# Reshaping an antibody Fv against a FeoA-like domain

Our target is a ferrous iron transporter FeoA-like domain-containing protein from Actinomycetaceae: MLLSQCPKRVRAKVAELDISEENLLRLHELGLRPGVNLHVVNRAAFGGVVVNIDGARVAVDRRSAHHINVEVIK

Our starting binder is an antibody Fv: VH: EVTLKESGPALVKPTQTLTLTCTFSGFSLSSDDISVGWIRQPPGKALEWLANIFEEDHKNYNPSLKNRLTISKDTSKNQVVLTMTNMDPVDTATYYCARIDDSKLYVWGQGTMVTVSS VL: DIQMTQSPSSLSASVGDRVTITCLASEDIYKYLAWYQQKPGKAPKLLIYAASTLQSGVPSRFSGSGSGTDYTLTISSLQPEDFATYYCQQTFIAPPTFGGGTKVEIK

Modelled complex:
């Protein structure tokens, strides 16, 4: 599913990021890489998502969140 | 040139519903990074964000006002509409619409003053 | 909600002075902060976003800095046209809350 569609408090693993190379580097620096576990904490200020990655909170803009695939972990 | 302009009544009575229209030019809504939102400012007080809307009808509301606000759009007219129910004198403010890019209020309209009184 | 405490609420300064305005967030906002300038009777204008990135067309005498909860807007050499009220806004978590404003008056 897309990160933009992931419900709050659902644990998920980052699969593929279909994002330009420039934006991909920025997201990697924030800890958003394939294989990383996360969960959605809240809505970001203007319509993105805030995720928790290993205790750190990261805001992901709406465009990026719509191009990041995650797999739900039960 | 990107412009936005607010229109609506200058005066409403308590309990009435306020309807404001934002007419914009120089851009269109897109499915991804651009939205149009509303901010208000009571006379002499701080700014308060109200709502924003994207082309695909994704809407975000200030939680403290969510039960009173409705935001909608007419993309054929380049318009965004805000409706706020049960107006009270404390809602007296200048109301702005703005284009939102990359989590910032990029360009603002000139604002419209709305007075709520008996 | 994230509360933004802005200080000072007002200040007076002379042309050429260095002016510093502080914005304190109630929790970490990870540099998701914008600064706006508002002149009397006018709409706000974006100056800085992402804490330190200068918006196109904004004079280089404006700068932003900070991280975590503490953020600063600096005007390196105050000009007569900089008389205005300045607002910070956190752009991290909904709702995107504003600071209370800092009114800058020219002596």
């Amino acid at each position: 599913m897309l990160l933009s569609q992931c419900p709050k408090r659902v644990r998920a693993k980052v699969a593929e990021l279909d994002i330009s190379e420039e934006n991909l580097l920025r997201l990697h620096e924030l800890g958003l890489r394939p294989g990383v576990n996360l969960h959605v904490v809240n809505r970001a200020a203007f319509g993105g998502v805030v995720v928790n990655i290993d205790g750190a909170r990261v805001a992901v803009d709406r465009r990026s969140a719509h191009h990041i695939n995650v797999e739900v972990i039960k | 040139e990107v412009t936005l302009k607010e229109s609506g009544p200058a005066l409403v009575k308590p309990t009435q519903t306020l309807t404001l229209t934002c007419t914009f030019s120089g851009f269109s809504l897109s499915s991804d990074d651009i939205s149009v939102g509303w901010i208000r400012q009571p006379p002499g007080k701080a700014l308060e964000w109200l709502a924003n809307i994207f082309e695909e009808d994704h809407k975000n509301y200030n939680p403290s006002l969510k039960n009173r606000l409705t935001i909608s759009k007419d993309t054929s007219k380049n318009q965004v509409v805000l409706t706020m129910t049960n107006m009270d004198p404390v809602d007296t403010a200048t109301y702005y619409c703005a284009r939102i890019d990359d989590s910032k209020l990029y360009v603002w309209g000139q604002g419209t003053m709305v007075t709520v009184s008996s | 909600d994230i509360q933004m405490t802005q200080s000072p609420s007002s200040l007076s300064a002379s042309v050429g002075d260095r002016v510093t305005i502080t914005c304190l967030a109630s929790e970490d906002i990870y540099k998701y902060l914008a600064w706006y300038q508002q002149k009397p009777g006018k709409a706000p204008k974006l100056l800085i976003y992402a804490a330190s990135t200068l918006q196109s067309g904004v004079p280089s005498r404006f700068s932003g800095s900070g991280s975590g909860t503490d953020y600063t807007l600096t005007i390196s050499s105050l000009q007569p046209e900089d008389f205005a009220t300045y607002y910070c806004q956190q752009t991290f978590i909904a709702p995107p809350t504003f600071g209370g404003g800092t009114k800058v008056e020219i002596k």

The site runs from strand residues N42 and R43 through a loop bearing A45 and F46, and takes in strand residues V50, R57 and A59 and helical R62, R63 and H66. Binder residues carry a VH or VL label, target residues carry none, and numbering is sequential along each chain.

Every structure and outcome here is predicted, with no experimental check. Each mutant is built from, and compared with, the best design so far: the reference.

## VH D32E, VL T91V and VL F92V

We begin with VH D32E, VL T91V and VL F92V, and predicted binding worsens. In the reference, VH D32 rests against R63 and VL T91 against F46, while VL F92 covers V50, R57 and A59. The mutant cannot be placed reliably. Valine may be too small to stand in for the ring, but the three effects are inseparable.

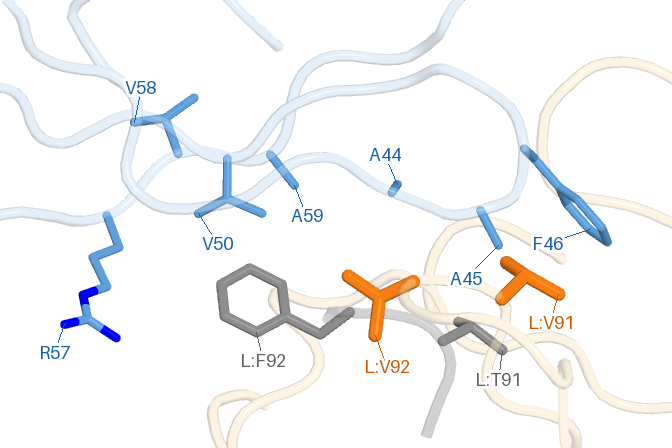
VL F92V and VL T91V, with old side chains gray, new ones orange, and target residues including F46, V50, R57 and A59 blue. Each close-up shows one of several predicted models, with close polar atoms joined by dashes; the discussion ignores those that don't recur across predictions.

## VH E56Q and VH L105M

With VH E56Q and VH L105M, the binder is expected to associate more readily than the reference. VH Q56 gives up the glutamate's salt bridge to R62, while VH M105 lies against F46 as the leucine does. Nearby, VH E55 now meets R62 and VH N52 hydrogen-bonds to the A45 backbone, though VL A94 loses its packing on A45. Flexible methionine may fit F46 better, but neither replacement is tested alone. Both carry forward.

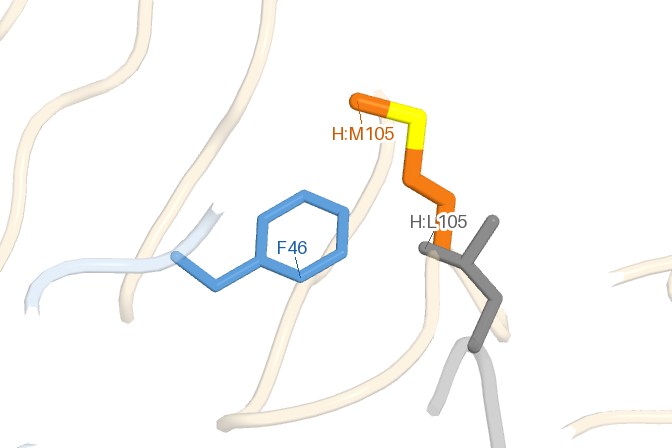
VH L105M beside target F46.

## VH N52I

The binder is changed by VH N52I, and severe impairment of predicted binding follows. The asparagine hydrogen-bonds to the A45 backbone, which an isoleucine side chain cannot do. No trustworthy pose emerges, so the need for a polar partner here is an inference.

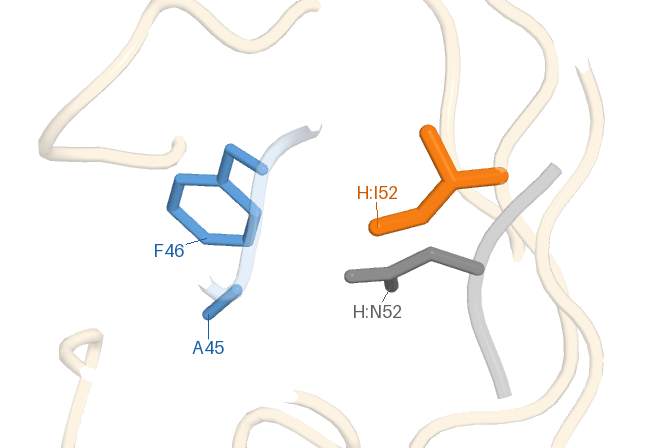
VH N52I with target A45 and F46.

## VH F54S, VH E55W and VL Y32L

For VH F54S, VH E55W and VL Y32L, computed affinity declines steeply. In the reference, VH F54 touches F46, G47 and R62, VH E55 pairs with R62, and VL Y32 rests on A59. Replacing two rings and a charge plausibly undermines both chains' contacts, but the mutant's placement is uncertain.

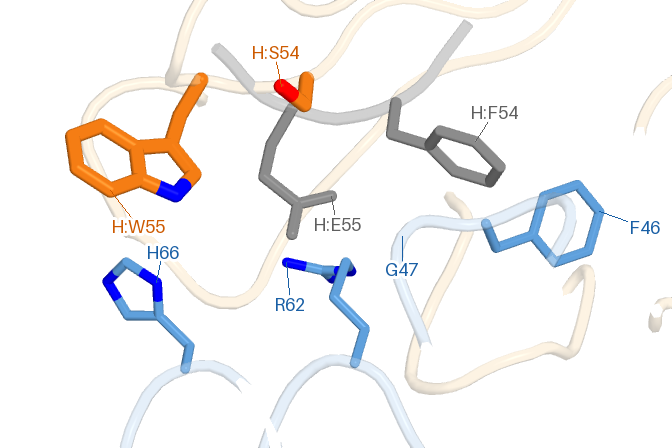
VH F54S and VH E55W with target F46, G47, R62 and H66.

## VH H58P

My read on VH H58P is a loss in predicted affinity. Histidine only grazes H66, and proline only grazes R62. The clearer changes lie elsewhere: VH N52 loses its bond to A45, and VH E55 its packing and salt bridge with R62. Proline's constrained backbone may distort CDR-H2.

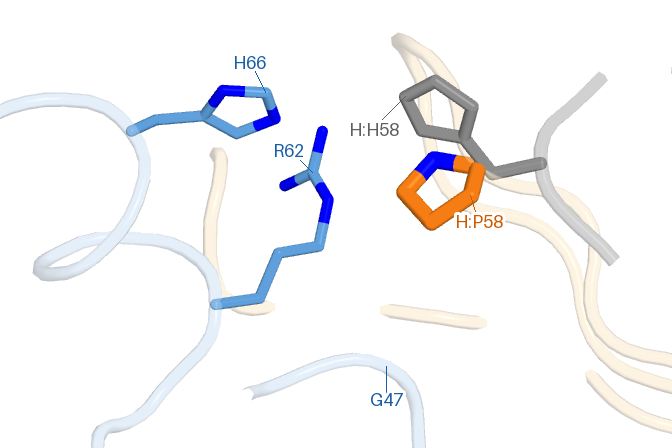
VH H58P with target G47, R62 and H66.

## VL P96V

Next comes VL P96V, and modelled binding worsens greatly. Proline sits against A45 and F46, whereas valine keeps only A45. The backbone hydrogen bonds from VL F92 to A45 and VL A94 to R43 disappear, as does VL Y30's contact with R57. This proline probably holds CDR-L3 in a shape that matches the target backbone.

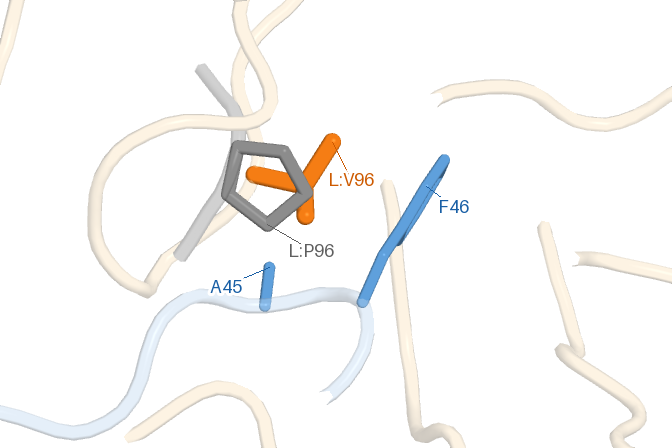
VL P96V with target A45 and F46.

## VL F92L

The VL F92L mutant is predicted to associate less readily. Phenylalanine spans V50, R57 and A59, but leucine reaches only V50, and the CDR-L3 backbone bonds to A45 and R43 are lost. The broad ring seems to seat the loop in a way that a smaller hydrophobic group cannot.

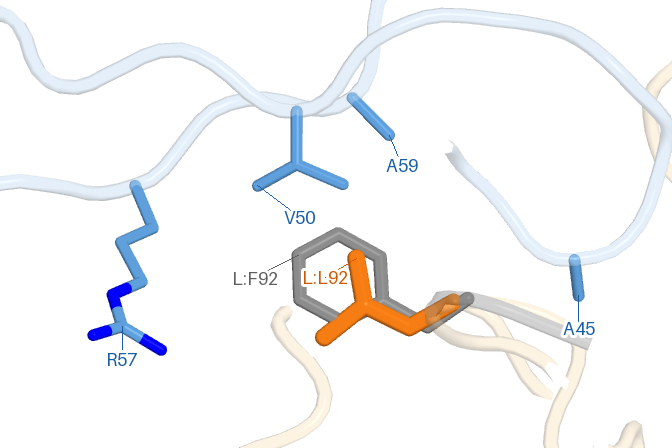
VL F92L with target A45, V50, R57 and A59.

## VH F54G and VL P96W

We change the binder by VH F54G and VL P96W, and computed binding is badly impaired. Both original residues touch F46. Glycine presumably leaves a gap, while tryptophan may crowd the loop, though there is no dependable pose to confirm either idea.

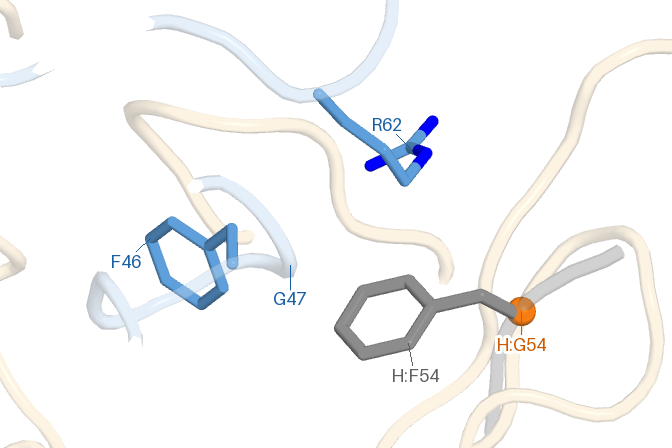
VH F54G, laid onto the reference pose, with target F46, G47 and R62.

## VL Y30Q

For VL Y30Q, predicted affinity improves over the reference. Tyrosine leans on R57, whereas glutamine hydrogen-bonds to its backbone. A flexible amide apparently suits this strand better than a bulky ring, perhaps by satisfying an exposed backbone group. This mutant becomes the reference.

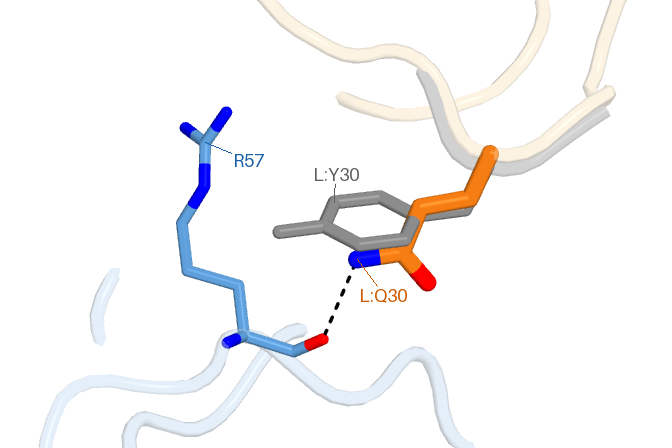
VL Y30Q beside target R57.

## VH F54L

I read VH F54L as a large loss in expected affinity. Leucine keeps the contacts with F46 and G47 but no longer reaches R62, and a new contact between VL P96 and A45 does not compensate. Aromatic faces pack well against arginine, so the ring probably matters because it bridges the target's loop and helix.

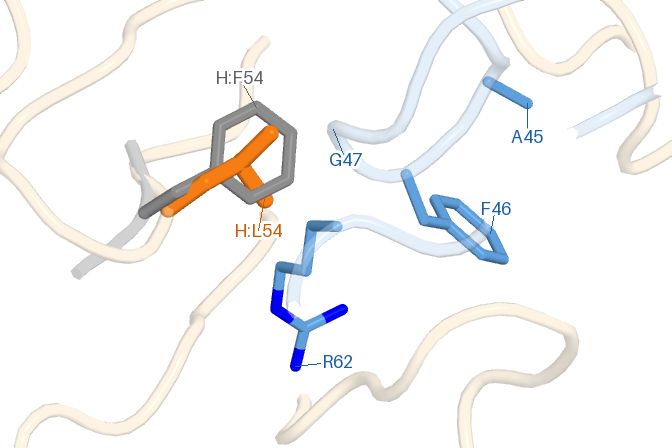
VH F54L with target A45, F46, G47 and R62.

## VH S35T, VH E55I and VH D102S

Now consider VH S35T, VH E55I and VH D102S: predicted binding worsens sharply. VH T35 loses the serine's faint touch on R62. VH I55 still lies against R62 and VH S102 brushes F46, but both salt bridges to R62 are gone.

Removing VH D102's charge from near D61 does not rescue the mutant, nor do new contacts from VH D33 to R63 and VL Q30 to R57. R62 seems to want acidic partners, although no single replacement is isolated.

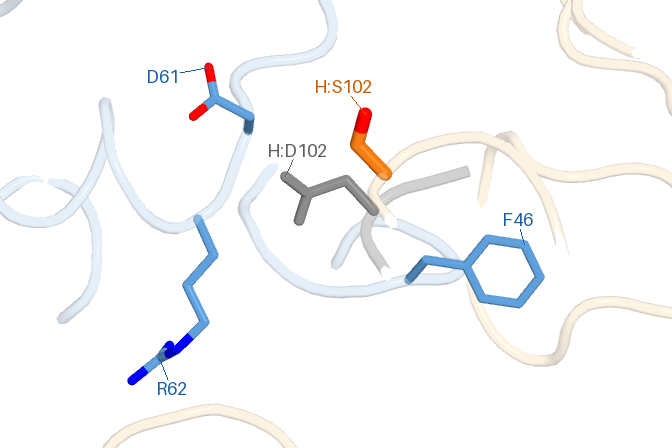
VH D102S with target F46, D61 and R62.

## VH N52L, VH N60Y and VH I100F

Carrying VH N52L, VH N60Y and VH I100F, the binder is expected to associate less readily. VH L52 only skims A45 and F46, without the asparagine's hydrogen bond. VH Y60 trades faint contacts with A44 and G47 for packing on R43 and G47, and VH F100 meets F46 as isoleucine does. The lost bond may outweigh the added packing, which would agree with VH N52I.

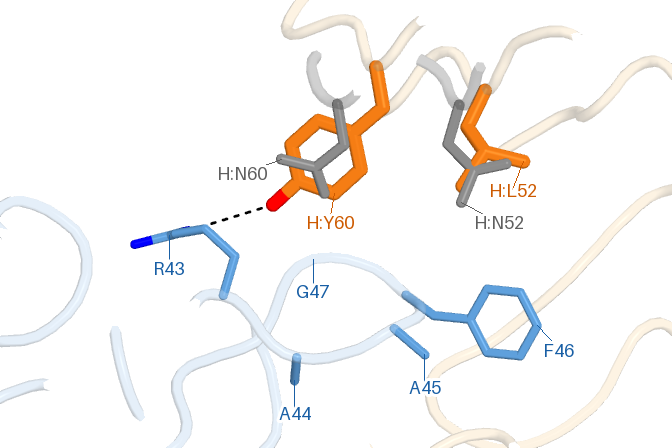
VH N60Y and VH N52L with target R43 through G47.

## VH H58Q, VH N60D and VL A94L

The binder is changed by VH H58Q, VH N60D and VL A94L, and modelled binding is enhanced. Where histidine grazes H66, VH Q58 hydrogen-bonds to both H66 and the G47 backbone, and rests on R62. VH D60 turns a marginal position into a salt bridge with R43. VL L94 keeps the alanine's backbone bond and packing with R43, and also reaches A45.

Elsewhere, VH E55 gains a salt bridge to R63 and VL P96 gains contact with A45. Each replacement could contribute, and all three enter the reference.

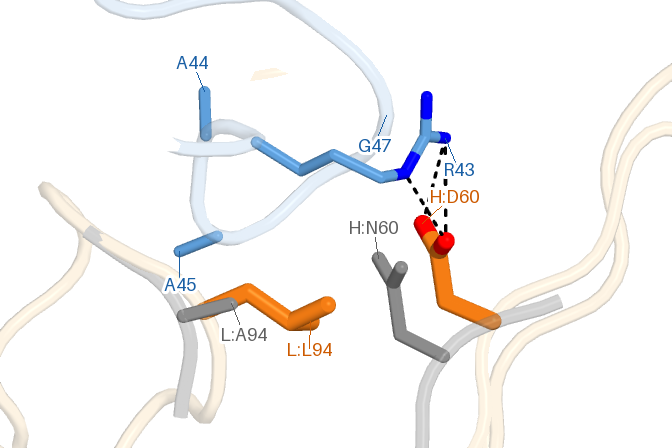
VL A94L and VH N60D with target R43, A44, A45 and G47.

## VH F54V and VL F92D

For VH F54V and VL F92D, computed affinity falls far below the reference, and no convincing pose is found. Valine is probably too short to span F46 and R62, while aspartate would bring a charge to the patch around V50 and A59. Nearby R57 apparently offers too little compensation.

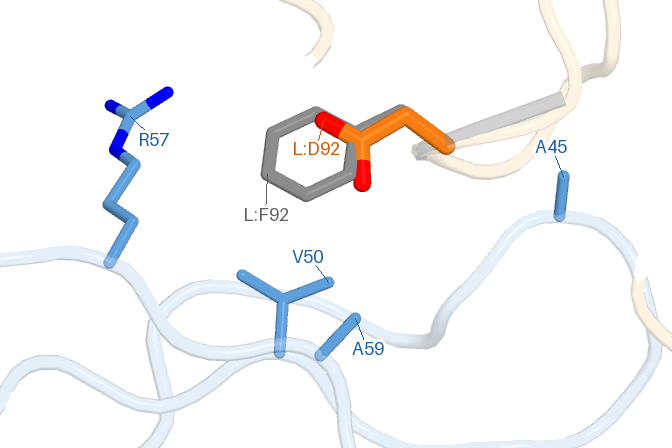
VL F92D, laid onto the reference pose, with target A45, V50, R57 and A59.

## VH F54L and VL P96G

My read on VH F54L with VL P96G is a large predicted loss in affinity. This time leucine keeps R62 but loses F46 and G47, again covering only part of the ring's footprint. Glycine leaves F46 and scarcely meets A45. VH E55 loses its bridge to R63 and VH Q58 its packing on R62, although VH N52 gains a bond to A45 and VH I100 a contact with F46.

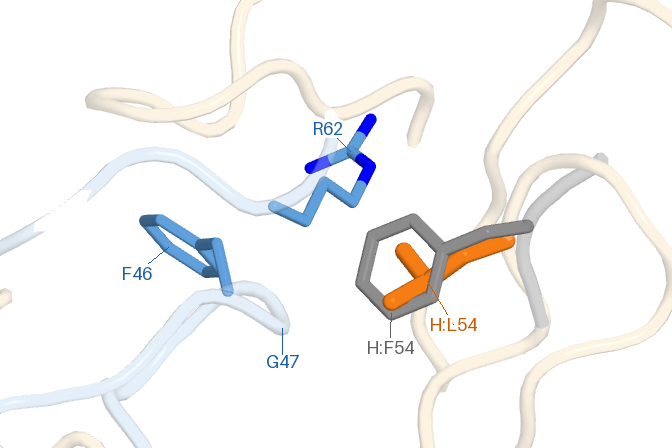
VH F54L with target F46, G47 and R62.

## What this target wants

The best design combines VH E56Q, VH H58Q, VH N60D, VH L105M, VL Y30Q and VL A94L. Its interface is confidently modelled, and it is predicted to bind far better than the start.

Its sequence is: VH: EVTLKESGPALVKPTQTLTLTCTFSGFSLSSDDISVGWIRQPPGKALEWLANIFEQDQKDYNPSLKNRLTISKDTSKNQVVLTMTNMDPVDTATYYCARIDDSKMYVWGQGTMVTVSS VL: DIQMTQSPSSLSASVGDRVTITCLASEDIQKYLAWYQQKPGKAPKLLIYAASTLQSGVPSRFSGSGSGTDYTLTISSLQPEDFATYYCQQTFILPPTFGGGTKVEIK

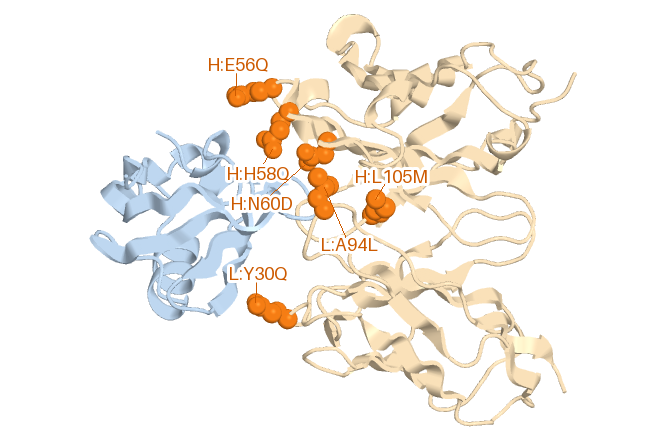
The whole final complex, with the target pale blue, the binder pale orange, and side chains that differ from the start as orange spheres.

The predictions favor enclosing F46 with VH F54, VH M105, VL T91 and VL P96. They favor phenylalanine at VH 54 to span loop and helix, phenylalanine at VL 92 to cover V50, R57 and A59, and proline at VL 96, probably to support CDR-L3's backbone bonds to R43 and A45.

Around that core, they favor acids facing arginines: VH E55 and VH D102 at R62, and VH D60 at R43, though this evidence comes from combined replacements. Amides able to reach the target backbone suit VL 30 and probably VH 58. Asparagine is also preferred at VH 52, although its hydrogen bond comes and goes between models.

What the predictions disfavor is shrinking either phenylalanine, replacing the VL 96 proline, putting proline at VH 58 or a branched hydrophobic side chain at VH 52, and stripping R62 of its acidic partners.